Side-chain replacements in a minibinder against phosphoribosylanthranilate isomerase

The site on this Oscillospiraceae bacterium phosphoribosylanthranilate isomerase posed a mixed chemical problem. Aromatic side chains, which offer faces to bury, lay among carboxylates, which are costly to take out of water without a polar partner. A 74-residue minibinder had to accommodate both. All structures and binding outcomes described here came from computation, not measurement.

Target sequence: MKKRMFFENAELLYDRFEIIPLMYGSLGLEYITDEDLNADDIDILIPEVFVAERWNEFKRFLMSEGYILFDEHEHTFEKNGILYSYASIEELKSFAEIELSEIKQICFNSIKFGVLSLEQYLKVYNASAKDGYRITVREKKDNDKIAFIKKRLKIKN

Starting binder sequence: NELQAEYARLIAEFKELDEQAEALKSRLRQMIRSGNYDEAEYQRILQQYQGKKDKAFNLEKQIKEVQKQIEAQQ

Structure prediction before any mutation:
Amino acid sequence: MKKRMFFENAELLYDRFEIIPLMYGSLGLEYITDEDLNADDIDILIPEVFVAERWNEFKRFLMSEGYILFDEHEHTFEKNGILYSYASIEELKSFAEIELSEIKQICFNSIKFGVLSLEQYLKVYNASAKDGYRITVREKKDNDKIAFIKKRLKIKN
Amino acid sequence: NELQAEYARLIAEFKELDEQAEALKSRLRQMIRSGNYDEAEYQRILQQYQGKKDKAFNLEKQIKEVQKQIEAQQ
């Protein structure tokens, strides 16, 4: 049911800020593969301005909608037992060599949102695995995701 | 050299903080999912978690600065 919770959040963001959010992380990967990856969190990419110069405005709006601030540094909120984390969509270019124009938009039940392809997810996880200090801290999880994606891509060949 | 040793020390501290924060996060998520928890205890653990994240954030800045200095020497 986390996809429904994403769609509710996406509607709020569009109605208030005209944001078309990207369904990111494990939930986005679940969506495009139709696999149960045990996604626990809702990871969302939005325009950088909302996690930078307009962060206080964005934060106040979410709190007014019943989201509880969980982690200010990771821009994470809690609502109904689910964590929502927000990050910059613009960072995809420098981090993973993904242009914003390459990101697919989907409309489902009048909700517009973005998704990454399997190839784009591979770029993301490869970039994450190469992050200096994160290599020493998070390498196992990233490598598992890379292996999963590579296996799916070979089957599609 | 001294920068490499400092970098290794900072990484070890960050890893310990990250592990501690993840354990607290897991406790918080279990409490919420159970639907039967003391609100005061939840807020206490949340404050501990947020404190760990603040420390990790500051440590991450130090790590990035030392990494930058190491790269400038090479």

The starting binder used two helices. Its Lys25, Leu28, Leu46 and Tyr49 gathered around target Phe70, on a strand, while Tyr49 and Lys53 engaged the neighboring Asp71. Binder Asp54 and Phe57 met target His73, and binder Ile11, Phe14, Glu60 and Ile63 surrounded the target's loop residue Tyr133. Binder Arg29 paired with target Asp41. Each mutant was built on, and compared with, the best design so far, called the reference.

Mutant 1. Asp54Ser + Glu60Gln was predicted to bind worse than the reference. Both replacements removed a carboxylate from the second helix. Asp54 had hydrogen-bonded to target His73, which the shorter serine only grazed. Gln60 still lay against target Tyr133 but lacked the hydrogen bond made by glutamate. Binder Tyr49 gained contact with target Asp71, evidently without making up the difference. The lost hydrogen bonds were a possible cause, but their effects could not be separated.

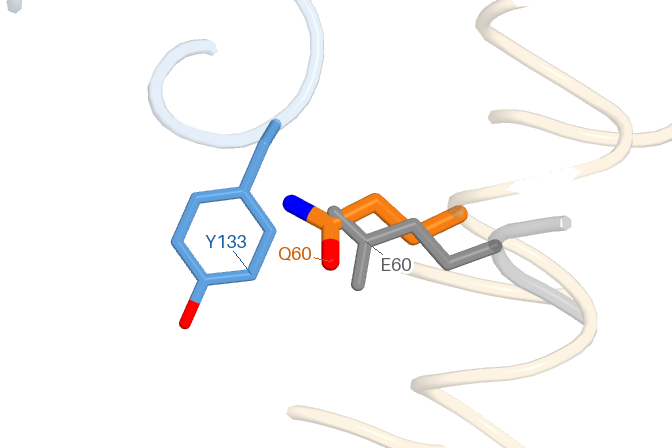
Glu60Gln beside target Tyr133, with the old side chain in gray, the new one in orange and the target in blue. In every panel, a dashed line is a polar contact in that particular model; a bond that most other predictions lack is treated as absent in the text.

Mutant 2. The Ile11Pro + Phe57Leu change hurt predicted binding severely. Ile11, in the first helix, had rested on target Tyr133, and Phe57, in the second, on target His73. The mutant could not be placed reliably on the target, so its contacts were unknown. Proline lacks the backbone NH that a helix needs, and leucine lacks a flat ring to lay against histidine. Either might have been responsible.

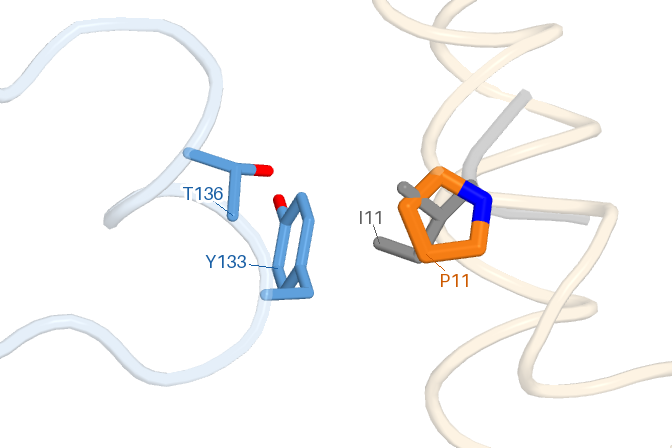
Ile11Pro with target Tyr133 and Thr136.

Mutant 3. Glu60Ile left the expected affinity about where it was, and was not kept. Glutamate had both touched and hydrogen-bonded to target Tyr133. Isoleucine made no lasting contact, and binder Ile63 also lost its contact with that ring. The Glu60 hydrogen bond therefore seemed dispensable, which shifted suspicion in mutant 1 toward Asp54Ser.

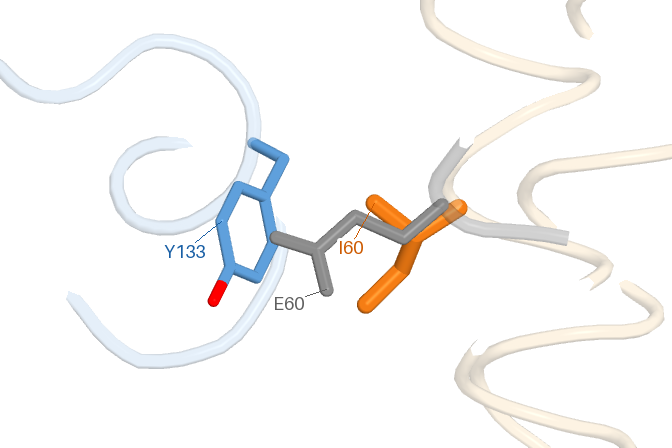
Glu60Ile with target Tyr133.

Mutant 4. Leu46Phe + Phe57Met was evaluated for binding, and the computed call was strongly unfavorable. In the second helix, Leu46 had sat against target Phe70 and Phe57 against target His73. No dependable bound arrangement emerged for the mutant. A rigid ring at 46 may have crowded the cluster around Phe70, while methionine removed the aromatic face at 57. The pair did not show which mattered more.

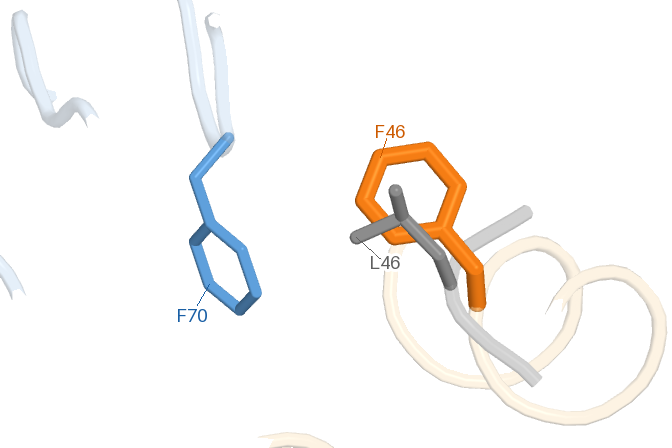
Leu46Phe with target Phe70.

Mutant 5. Tyr49Trp was predicted to be far worse than the reference. Tyr49, in the second helix, had served both sides of the site's chemistry, with its ring against target Phe70 and a hydrogen bond to target Asp71. With tryptophan, the model no longer settled on a trustworthy complex. This lone replacement showed that aromatic character was not enough. The indole was probably too bulky, or unable to put its donor where the tyrosine hydroxyl had been.

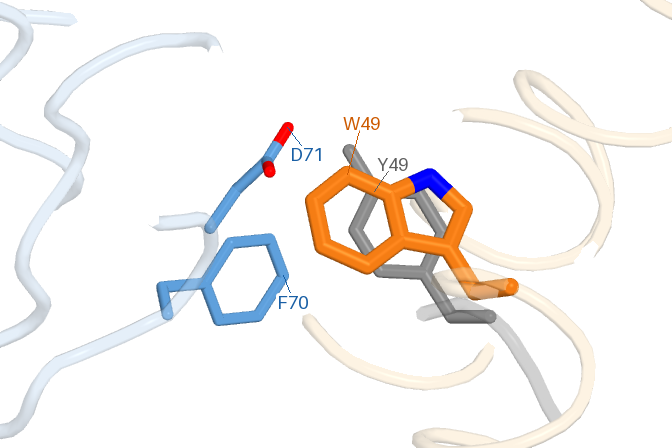
Tyr49Trp with target Phe70 and Asp71.

Mutant 6. The Leu28Met + Asp54Tyr change hurt modelled binding. Met28, in the first helix, kept the contact that leucine had made with target Phe70. Tyr54 leaned on target His73 but gave up the aspartate's hydrogen bond. As in mutant 1, a poorer result accompanied the loss of Asp54, although the greater flexibility of methionine could also have carried a cost.

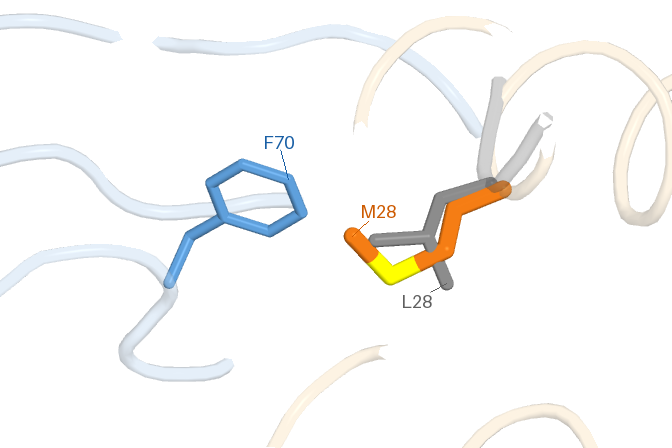
Leu28Met with target Phe70.

Mutant 7. Asp54Gln + Phe57Asn weakened predicted affinity for the target. Gln54 lost hold of target His73, while Asn57 touched that residue and formed its own hydrogen bond to it. Binder Lys53 moved its contact and salt bridge from target Asp71 to Glu74, and binder Tyr49 closed against Asp71. A hydrogen bond to His73 from a small amide was apparently no substitute for the original carboxylate and phenyl ring together.

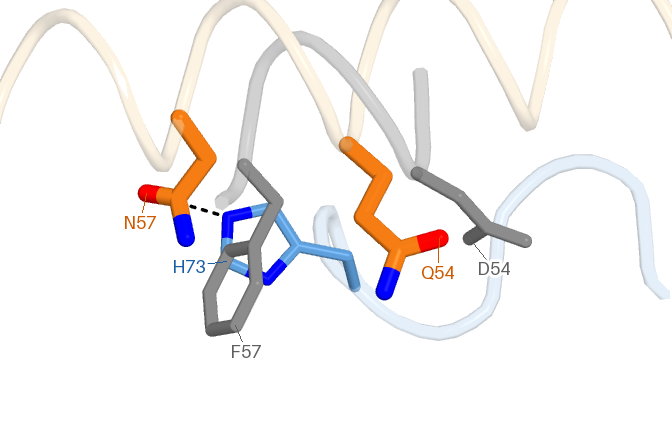
Phe57Asn and Asp54Gln with target His73.

Mutant 8. The computed call on Arg33Leu was neutral, and the reference stood. Arg33, in the first helix, had only brushed the target's loop residue Asp40, and leucine made no consistent contact. Removing a positive charge near a carboxylate might have been costly, but this one seemed too loosely engaged to matter.

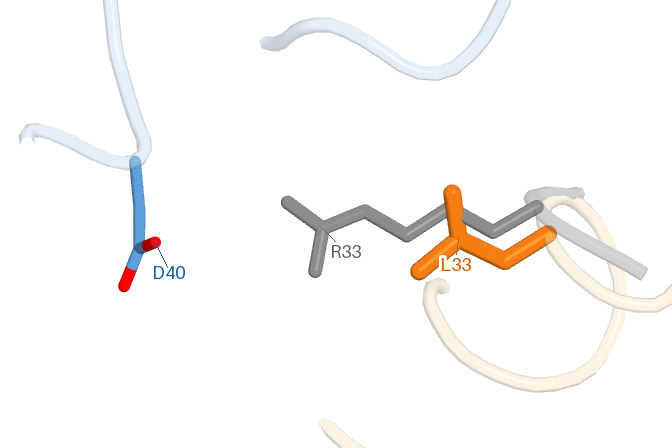
Arg33Leu with target Asp40.

Mutant 9. Lys15Arg + Glu60Asp was predicted to bind better and became the reference. In the first helix, Lys15 had grazed target Thr136, whereas arginine lightly touched Gly132, Tyr133 and Ile135. Asp60 gave up glutamate's packing on target Tyr133, kept the hydrogen bond and added a salt bridge to target Arg134. Binder Tyr49 also gained contact with target Asp71. The shorter acid may have suited this loop better, but neither replacement was tested alone.

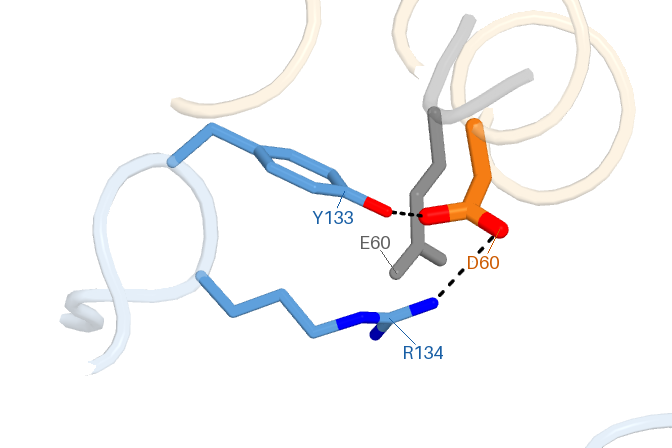
Glu60Asp with target Tyr133 and Arg134.

Mutant 10. The Phe14Tyr change was neutral for predicted binding and was not adopted. In the current reference, Phe14 of the first helix only skimmed target Tyr133 and Arg134. Tyrosine settled more fully against both, but its hydroxyl made no hydrogen bond to the target. The closer fit alone brought no evident benefit.

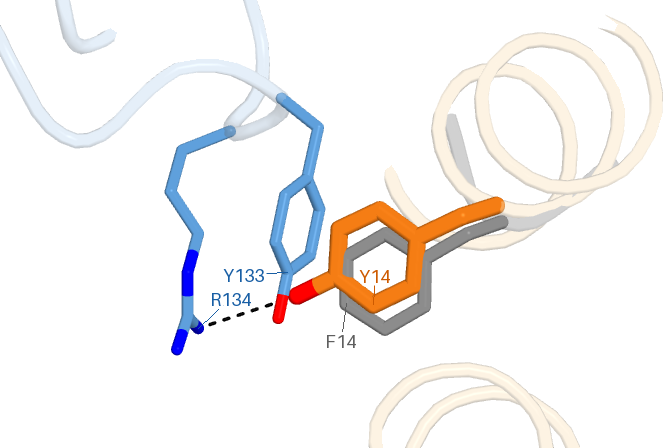
Phe14Tyr with target Tyr133 and Arg134.

Mutant 11. Ile11Val + Arg27Gln left the expected affinity essentially unchanged, and neither replacement was kept. Valine, one carbon smaller than isoleucine, preserved the contact with target Tyr133. Position 27, also in the first helix, had no persistent target contact as either residue. A smaller branched side chain thus appeared sufficient at 11.

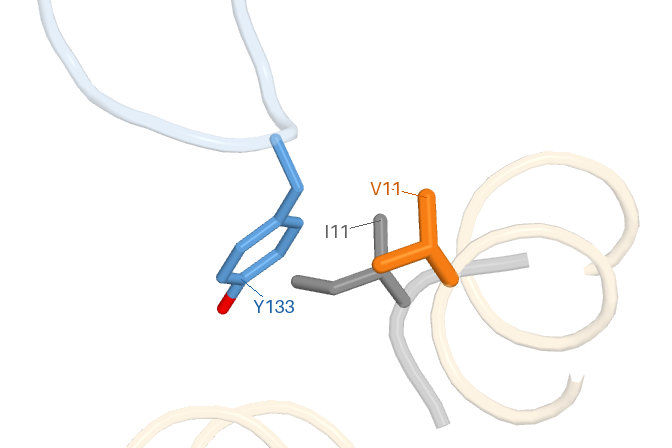
Ile11Val with target Tyr133.

Mutant 12. For Tyr37Lys the computed call was favorable, and it became the reference. Position 37 lay in the binder's loop between the helices, and neither tyrosine nor lysine held a contact with the target. The contacts did not explain the gain. An effect on the loop, or a longer-range attraction to the target's acids, was conceivable but untested.

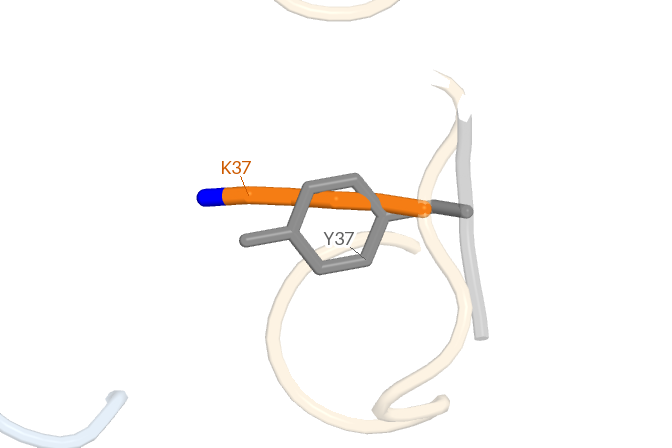
Tyr37Lys, with no target residue close enough to be drawn.

Mutant 13. Arg29His + Asp54Asn was predicted to be worse than the reference. Arg29, in the first helix, had formed salt bridges with target Asp40 and Asp41. Histidine, shorter and mostly uncharged, made only glancing contact with target Asp41 and Gly81. Asn54 kept the hydrogen bond to target His73. The lost salt bridges were the most visible explanation, though the missing charge at 54 could also have contributed.

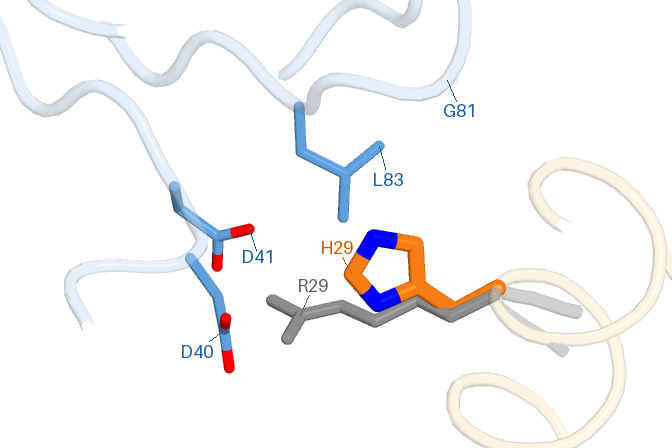
Arg29His with target Asp40, Asp41, Gly81 and Leu83.

Mutant 14. The Arg15Gln + Arg33Lys change made little difference to modelled binding and was not carried forward. Arg15 had lightly touched target Gly132, Tyr133, Ile135 and Thr136, while glutamine brushed only Tyr133. Lys33 lacked the salt bridge to target Asp40 that Arg33 made in this reference. The bridges from binder Arg29 to Asp40 and from binder Asp60 to target Arg134 also disappeared, as did a close approach of like charges between binder Lys64 and Arg134. Relief of that repulsion may have offset the losses, or these bridges may have been worth little.

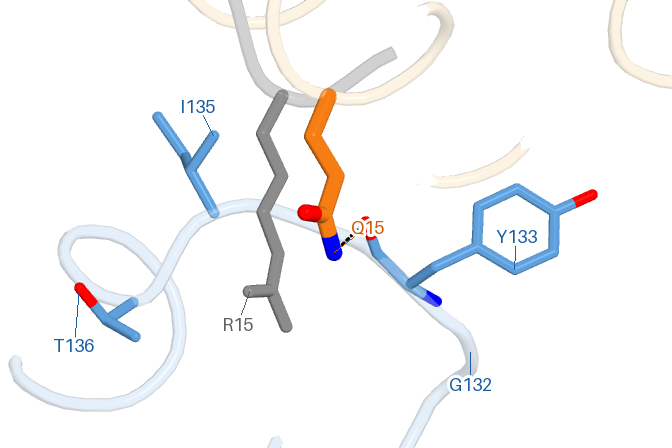
Arg15Gln with target Gly132, Tyr133, Ile135 and Thr136.

Mutant 15. Phe14Tyr + Gln50Arg improved predicted affinity, and both replacements entered the reference. Gln50, in the second helix, had hydrogen-bonded to the backbone of target Phe70. Arginine, longer and richer in donors, bonded to the backbone of both Leu69 and Phe70. Tyr14 lay against target Tyr133, without the Arg134 contact that phenylalanine made in this reference. Binder Lys53 gained contact with target Glu74 and lost its salt bridge to Asp71, and the bridge from binder Arg29 to target Asp40 lapsed. Because Phe14Tyr alone had been neutral on an earlier reference, Arg50 was the likelier source of the gain.

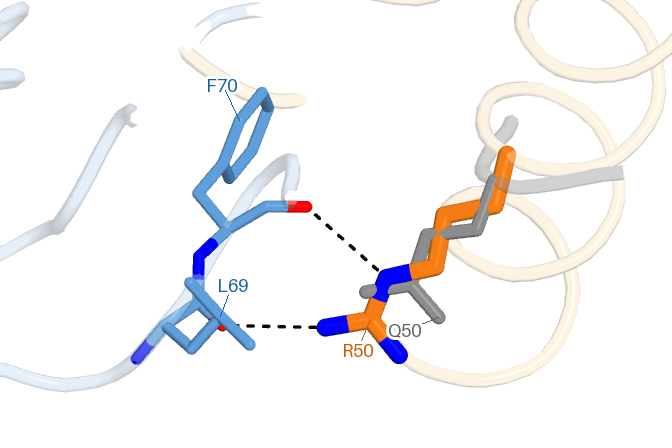
Gln50Arg with target Leu69 and Phe70.

Mutant 16. The computed call on Tyr7Lys + Phe57Met was unfavorable. Tyr7, in the first helix, had made slight contact with target Tyr133, and lysine made none that lasted. Met57 still touched target His73, but binder Lys53 lost contact with target Asp71. A flexible chain was plausibly a poorer partner for histidine than a ring, though Tyr7Lys could not be cleared. Since a complex still formed with Met57, Leu46Phe looked more suspect for the severity of mutant 4.

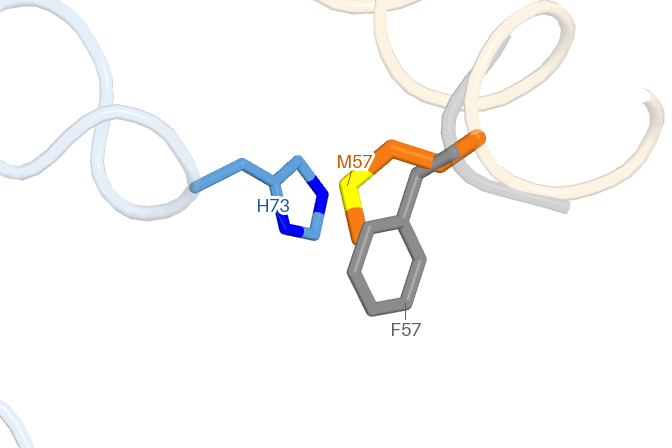
Phe57Met with target His73.

Mutant 17. Ile32Leu was predicted to bind better and became the reference. Both isomers, in the first helix, packed against target Glu78 and Gly81, so the contacts did not account for the difference. Leucine branches farther from the backbone and generally favors helices more than isoleucine, which may have improved the fit or steadied the helix.

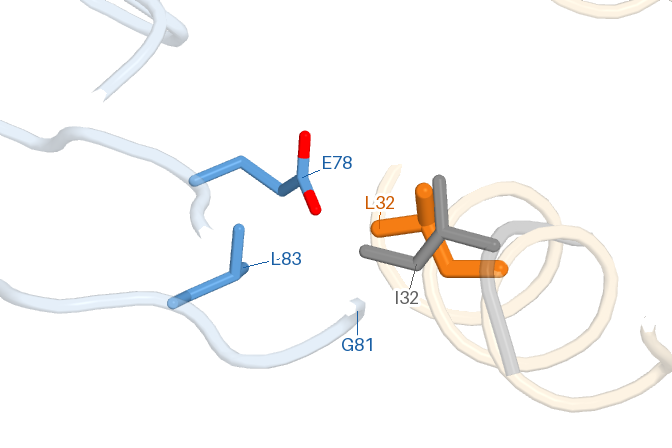
Ile32Leu with target Glu78, Gly81 and Leu83.

The best design overall was mutant 17, which carried Phe14Tyr + Lys15Arg + Ile32Leu + Tyr37Lys + Gln50Arg + Glu60Asp. It was predicted to bind far better than the starting binder, with a confidently modelled interface. In that model, binder Arg15 hydrogen-bonded to the backbone of target Tyr133, and binder Asp60 kept its hydrogen bond to Tyr133 but not its bridge to Arg134.

Final binder sequence: NELQAEYARLIAEYRELDEQAEALKSRLRQMLRSGNKDEAEYQRILQQYRGKKDKAFNLDKQIKEVQKQIEAQQ

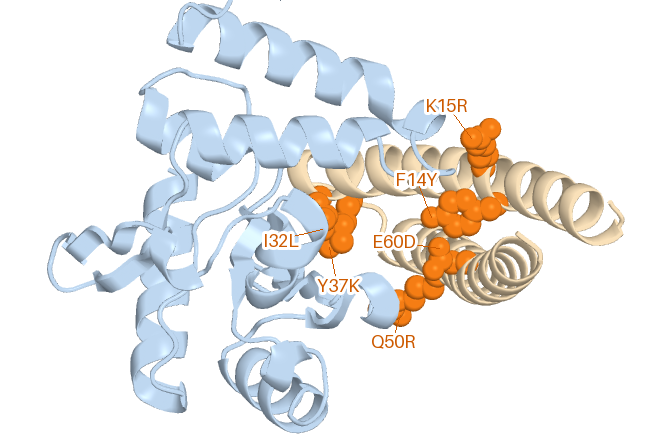
The whole final complex, with the target in pale blue, the binder in pale orange and the side chains that differ from the start as orange spheres.

For this target, the predictions favored a close-fitting cluster around Phe70, made of binder Lys25, Leu28, Leu46 and Tyr49, with Tyr49 also bonding to target Asp71. Nearby, they favored a long donor, arginine, at 50 for the target's strand backbone, and leucine at 32 against target Glu78 and Gly81. Target His73 was best served by a carboxylate at 54 and a phenyl ring at 57. Every mutant altering either was predicted to be worse, though always with a second replacement present. The best design also met target Asp41 with Arg29 and target Glu74 with Lys53.

The binder's contacts around target Tyr133 were more forgiving. The predictions accepted isoleucine or valine at 11 and either phenylalanine or tyrosine at 14, and preferred Arg15 with Asp60 as a pair. Position 33 was permissive, and lysine was favored over tyrosine at 37 for no visible reason. The clearest thing to avoid was tryptophan at 49. On evidence from paired replacements, the predictions also argued against phenylalanine at 46, proline within the first helix and the loss of arginine at 29.